# Reading a nanobody interface, swap by swap

The target, a transcriptional regulator from Pseudomonadota (possibly a single domain of it): MKKLNVTIKLEMSVPDDWELVETSEGGHVLKLPNKQFLDLAIEPLFASNPEETWSSTEDNDVLNDILDMVESEDVAYEFVTH

The starting nanobody: QVQLQESGGGLEQPGGSLRLSCATSGVFVSAVNIGWYRQAPGKQRELVATFTRSGSTKYADFVEGRFTISRDNAKNTVYLQMNGLRPEDTAVYYCHAEFANLLRKELIEYWGQGTQVTVSS

This is the structural model for those sequences.
């Protein structure tokens, strides 16, 4: 087994009334108007060739194996000031 | 809240046909893996057919080309056309949706309440 680090950076323009809030489990999600909440997701996609269509898999054992390889996750949202 | 509501089950004779529907709310059918499982009395639930988020399909081997899964995005509905029905197809058929999220290390699953398909022996 070898270590893989994955880093994803999104720069977004969002409405001024979006807020960052902490969940009871210590993570963060976005709060939208009317007590609506938003989180982001990453799904594993597979292809037989990187230039062809990427799709999920129908094999739950494969999905669970990939999920089990995630040793830690840290999702950070940050509003940037000018 | 995600809800999956199956319909279209019933009693058929061998060689007959049924069309199952799964009306979906709370999620777009194009945003999840969605499909059909079945469970006969005393048996484990088994995959019948699935429609991946990207539009690929997969069928269990026992289907043998008799069933076709399809999707109507405008109605947010997934169908299972069942032809050439056999007594061994008798089971409760469940709509199932799933989404794997690596960001939270979660496999999120949704199940309908099921619809009975009975094929006379």
């Amino acid at each position: 087994m070898k270590k893989l680090n994955v880093t994803i950076k999104l720069e977004m323009s969002v409405p001024d009334d979006w807020e960052l809030v902490e969940t009871s489990e210590g993570g963060h999600v976005l709060k939208l108007p009317n007590k609506q909440f938003l989180d982001l997701a990453i799904e594993p996609l597979f292809a037989s060739n990187p230039e062809e269509t990427w799709s999920s898999t129908e094999d739950n054992d494969v999905l669970n194996d990939i999920l089990d390889m995630v040793e830690s996750e840290d999702v950070a949202y940050e509003f940037v000031t000018h | 809240q995600v809800q999956l509501q199956e319909s279209g089950g019933g009693l058929e004779q061998p060689g007959g046909s049924l069309r199952l529907s799964c009306a979906t709310s709370g999620v777009f059918v194009s945003a999840v893996n969605i499909g059909w499982y079945r469970q006969a009395p005393g048996k484990q639930r088994e995959l019948v057919a699935t429609f991946t988020r990207s539009g690929s399909t997969k069928y269990a081997d026992f289907v043998e080309g008799r069933f076709t899964i399809s999707r109507d995005n405008a109605k947010n509905t997934v169908y299972l056309q069942m032809n050439g029905l056999r007594p061994e197809d008798t089971a409760v058929y469940y709509c199932h949706a799933e989404f794997a999220n690596l960001l939270r290390k979660e496999l999120i699953e949704y199940w309908g309440q099921g619809t009975q398909v009975t094929v006379s022996s």

The site combined target loops, chiefly D39 to P44 and S55 to E58, with helical residues from N60 to L67 and the nearby V70 and V75. The binder's CDR1 and CDR2 faced E43 and the S55 loop, while its CDR3 covered most of the rest. Numbering runs sequentially along each chain, without an antibody scheme.

All structures and binding effects here were computed, and none was measured. Each design was built on and compared with the best so far, called the reference.

## CDR2 beside target E58

The first swap, T50S, removed a methyl group from a threonine resting against target E58. Binding was expected to stay about the same. Serine still met E58, suggesting that the methyl mattered little.

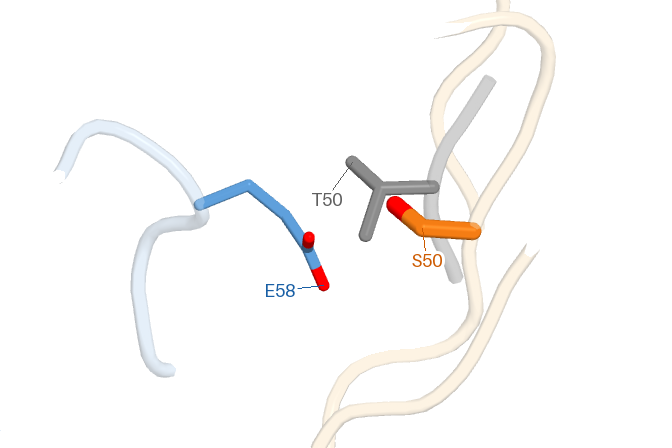
T50S beside target E58, with the old side chain gray, the new one orange and target residues blue. These views use one predicted model apiece and draw its polar contacts as dashes; the text follows the consensus of the predictions, so the two can differ.

T50N replaced the same threonine with an amide. Again the prediction was essentially level, so T50 stayed. This complex could not be modelled reliably, leaving the asparagine's contacts unknown.

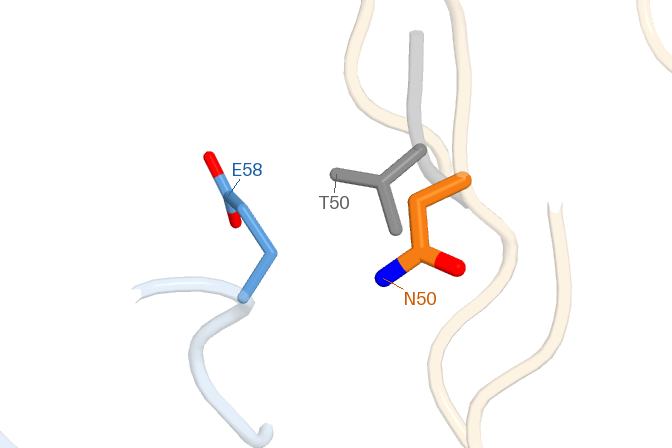
T50N beside target E58.

## CDR3 around the helical surface

Binder K105 lay against target L67 and V70 and hydrogen-bonded to the V70 backbone. The swap K105F was expected to hurt. Its placement was uncertain, but a rigid ring may have been a poor substitute for a flexible chain with a polar tip.

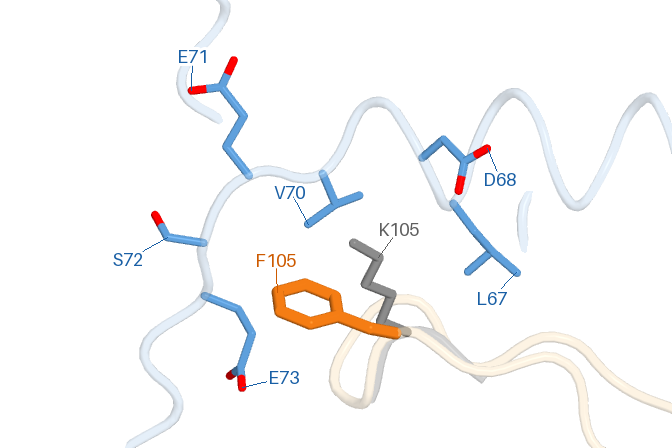
K105F near target L67, V70 and E73.

E98Y replaced a glutamate that hydrogen-bonded to target N60. It was expected to help greatly, and this design became the reference. Tyrosine leaned on target T57 and L63 and hydrogen-bonded to the backbone of T57 and E58, while binder N33 switched from target S56 and T57 to E43. The ring probably supplied nonpolar cover and its hydroxyl a polar anchor; shedding a negative charge near an acidic surface may also have contributed.

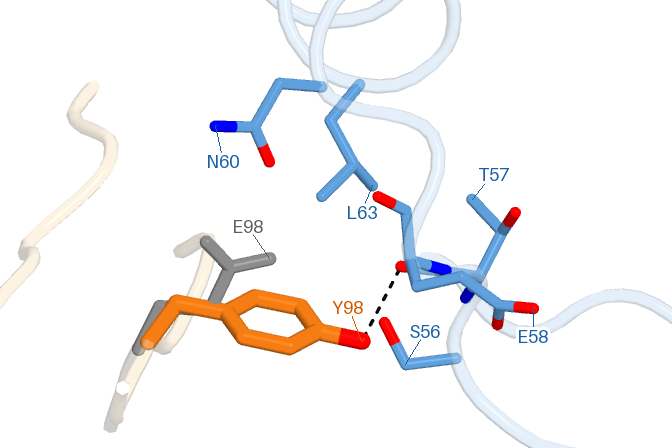
E98Y among target T57, E58, N60 and L63.

The next design paired L102G with L107Q. L102 had shared a backbone hydrogen bond with target I42 and nestled against I42, P44 and L67, whereas L107 only grazed N60, L63, N64 and L67. Together the swaps were expected to hurt badly. No dependable structure emerged; lost hydrophobic surface was a plausible cause, though neither swap was isolated.

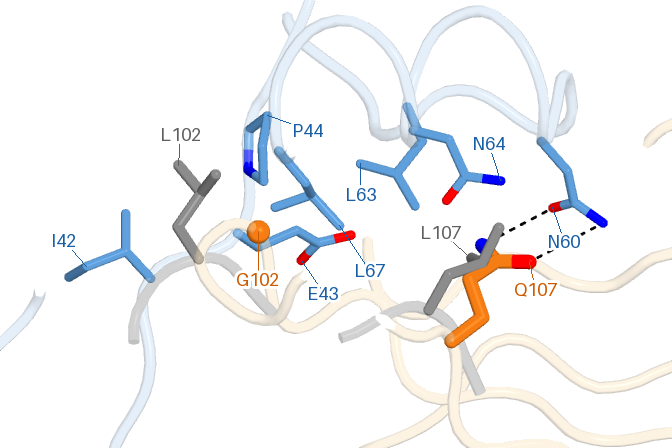
L102G and L107Q near target I42, P44, L63 and L67.

Y98A removed the ring and hydroxyl that engaged target T57, E58 and L63. The model expected it to hurt severely. Alanine merely brushed target N60, and binder N33 returned to its earlier partners. Being uncharged was evidently not enough at 98.

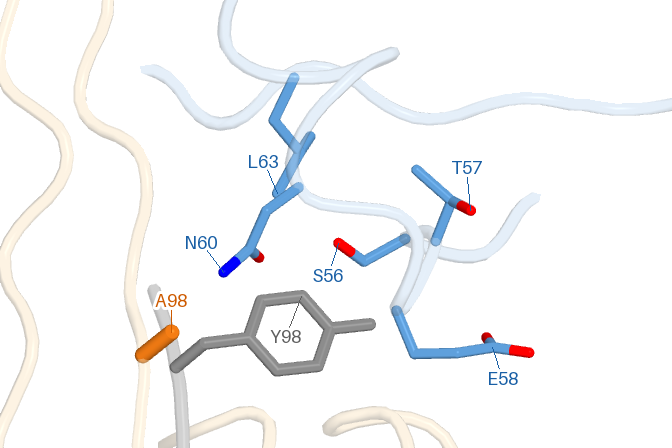
Y98A near target T57, E58, N60 and L63.

## Around target L40 to E43

N33Y enlarged the CDR1 residue that hydrogen-bonded to target E43. This was expected to hurt. Tyrosine kept that bond and pressed against E43 and S56, but binder L47, T52 and S54 lost contacts with target E58, S55 and W54, respectively. The bulk may have displaced its neighbours.

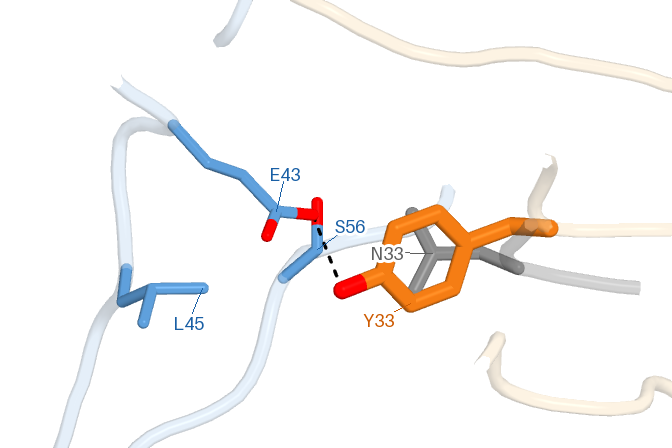
N33Y beside target E43 and S56.

N101S and L103F came together. N101 had touched target A41 and hydrogen-bonded to the I42 backbone, and L103 had sat among L40, A41, I42 and V75. The pair was expected to hurt a great deal. The binder's position became uncertain, so a shortened reach at 101 and crowding at 103 both remained possible explanations.

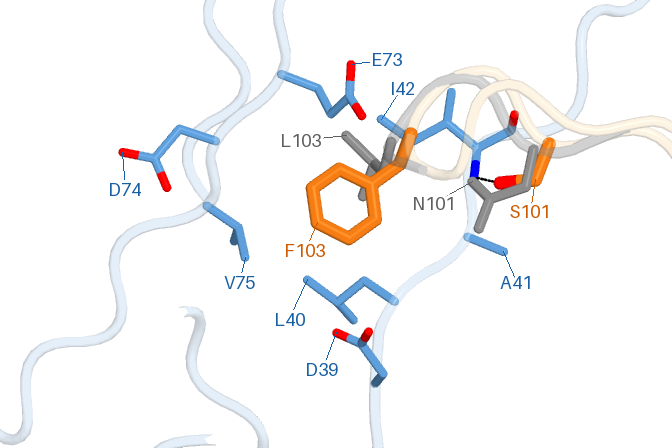
N101S and L103F near target L40, A41, I42 and V75.

N33D exchanged the amide bonded to target E43 for a carboxylate of similar size. It was expected to hurt considerably. Aspartate hydrogen-bonded to target S56 but sat close to the negative E43, so a hydrogen-bond donor had probably given way to repulsion.

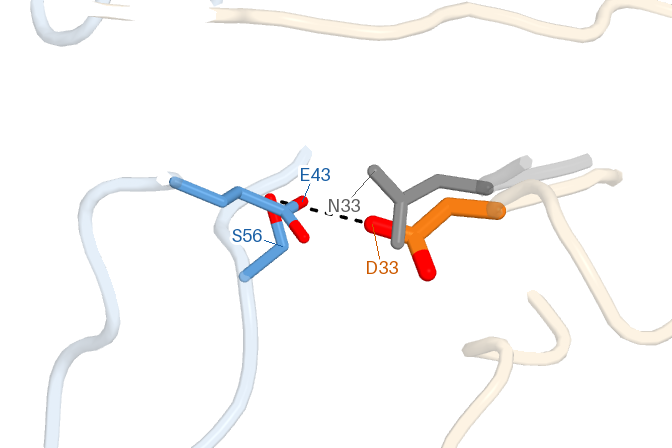
N33D beside target E43 and S56.

In CDR2, T52I and R53S replaced a threonine touching target S55 and an arginine salt-bridged to E43. The combination was expected to hurt. Isoleucine still met S55, while serine only skimmed E43 and its surroundings. The missing salt bridge was a likely contributor, although the effects could not be separated.

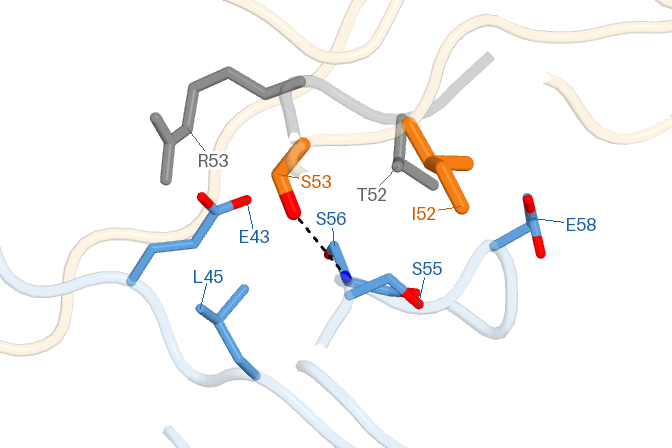
T52I and R53S near target E43, S55 and S56.

## CDR3 from the helix to the loop

L107I rearranged the branching of a leucine in light contact with target N60, L63, N64 and L67. The swap was expected to hurt. Isoleucine sat more closely against L63 and L67, yet binder K105 lost target L67 and binder E109 lost its hydrogen bond to N60. Branching next to the backbone may have shifted CDR3.

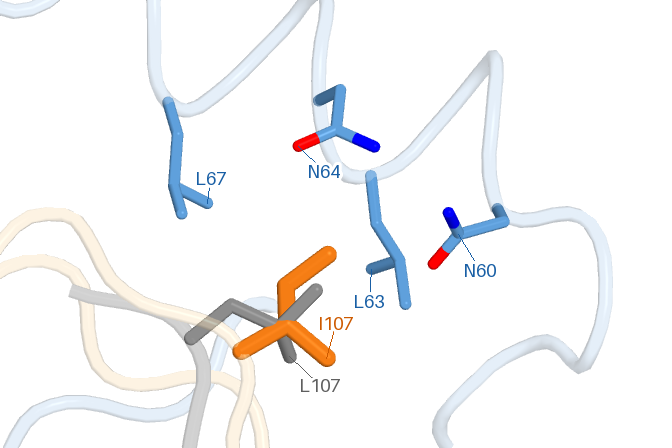
L107I facing target N60, L63, N64 and L67.

Y98L put an aliphatic side chain where tyrosine had covered target T57 and L63 and bonded to the loop backbone. It was expected to hurt, though less than alanine. Leucine touched target E58 and L63 without those hydrogen bonds, suggesting that hydrophobic bulk did only part of tyrosine's job.

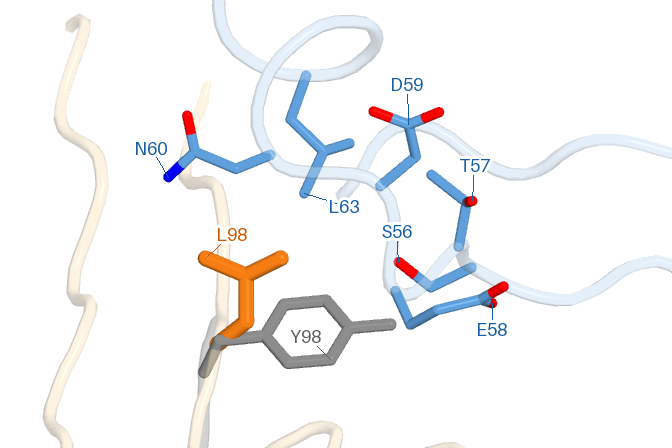
Y98L near target T57, E58 and L63.

A100D and E109R altered an alanine tucked against target P44 and L63 and a glutamate hydrogen-bonded to N60. This design was expected to hurt heavily, and its geometry was unreliable. Burying a charge at 100 could have been costly, as could losing the bond from 109.

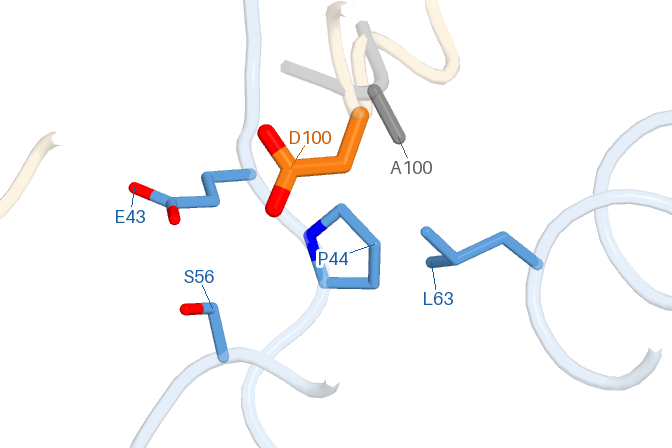
A100D near target E43, P44 and L63.

N101I with L102F changed the residues that hydrogen-bonded to the target I42 backbone and touched A41, P44 and L67. The calculation expected them to hurt substantially. With no trustworthy model of the complex, one could only suspect a lost polar group at 101, excess bulk at 102, or both.

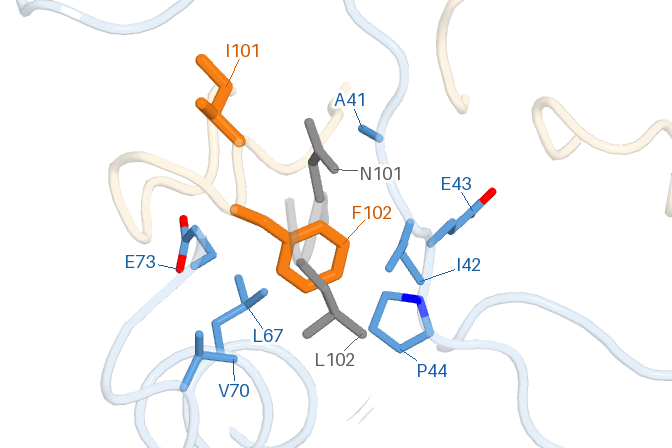
N101I and L102F near target A41, I42, P44 and L67.

L103T shortened the leucine lying among target L40, A41, I42 and V75. It was expected to hurt. Threonine gained a hydrogen bond to the L40 backbone and still reached the other residues, but that bond apparently did not repay the reduced hydrophobic cover.

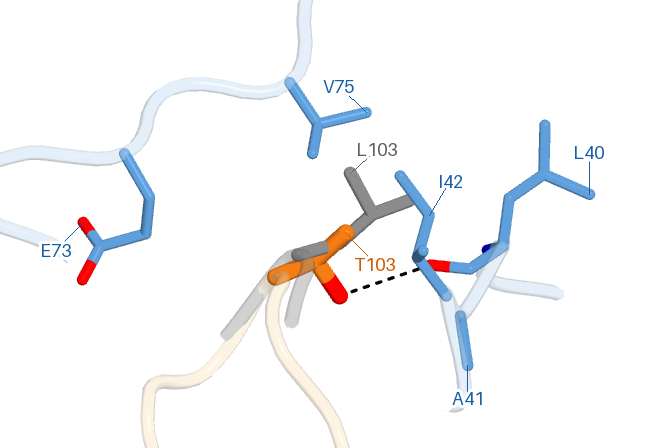
L103T among target L40, A41, I42 and V75.

L107V trimmed the leucine at the edge of the target helix, near L63 and L67. This swap was also expected to hurt. Valine made only glancing contact, and the bond from binder E109 to target N60 vanished, as it had with isoleucine. Both results pointed to a cost of branching near the backbone.

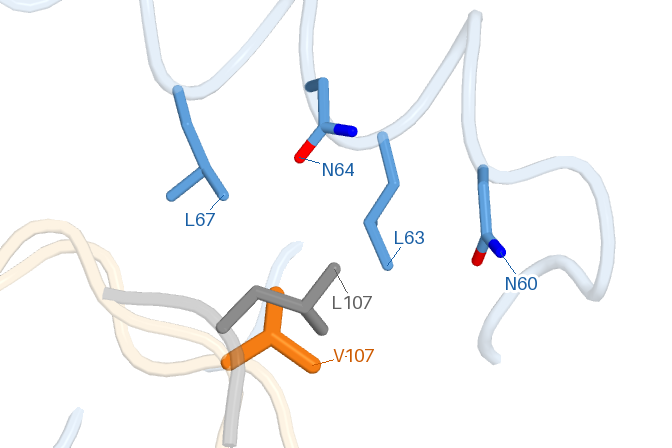
L107V facing target L63 and L67.

## Positions 52 and 101

T52Y and N101D replaced the threonine against target S55 and the asparagine that met A41 and the I42 backbone. The pair was expected to help, and both swaps entered the reference. Y52 spread across target S55, S56 and E58 and hydrogen-bonded to E58, while D101 kept the asparagine's contacts. Binder T50 and Y98 also gained hydrogen bonds to target E58 and S56, respectively. Fuller coverage of that loop was a plausible reason, but neither swap was tested alone.

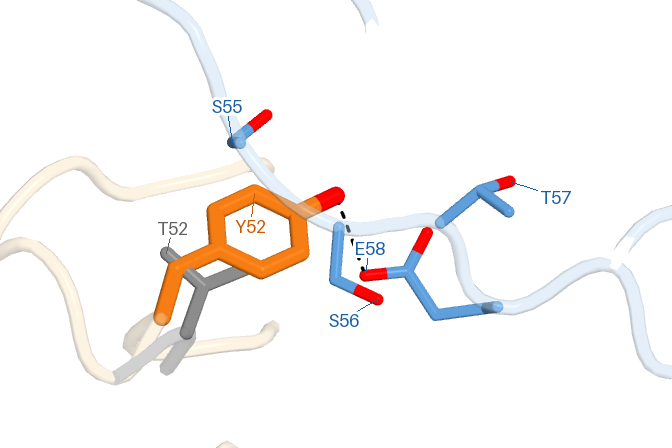
T52Y beside target S55, S56 and E58.

D101K put a long, positive side chain in place of the aspartate at target A41 and I42. It was expected to hurt sharply. The model gave no clear arrangement, so the cause stayed open; lysine may have been too long for this spot.

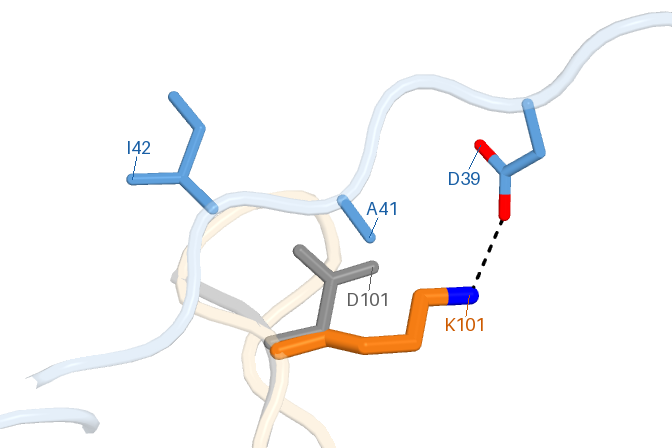
D101K near target D39, A41 and I42.

## What the target wants

The best design carried T52Y, E98Y and N101D: QVQLQESGGGLEQPGGSLRLSCATSGVFVSAVNIGWYRQAPGKQRELVATFYRSGSTKYADFVEGRFTISRDNAKNTVYLQMNGLRPEDTAVYYCHAYFADLLRKELIEYWGQGTQVTVSS

It was predicted to bind far better than the start, with moderate confidence in the modelled interface.

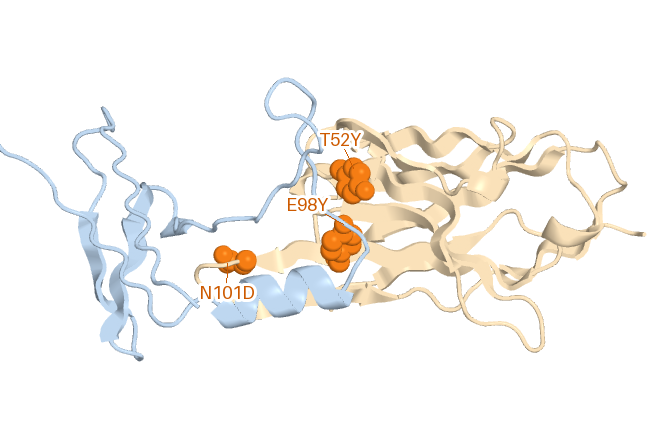
The final complex, with the target pale blue, the binder pale orange and side chains that differ from the start as orange spheres.

The predictions favored tyrosine at binder position 98 most clearly, offering both a ring and a hydroxyl to the target's T57 loop and L63. Tyrosine at 52 suited the same loop, at least alongside D101, while position 50 tolerated small polar alternatives. Near target E43, they favored a compact, neutral donor at 33, in a setting that retained the R53 salt bridge.

Along CDR3, the favored pattern was alanine at 100, asparagine or aspartate at 101, leucines at 102 and 103 against the hydrophobic patch around target I42, lysine at 105 and leucine at 107. The evidence for 100 and 102 came only from paired swaps.

The predictions argued against negative charge or a large ring at 33, lysine at 101, threonine at 103, phenylalanine at 105, and isoleucine or valine at 107. Extra contacts at one residue could come at its neighbours' expense, so each swap had to be judged across the whole interface.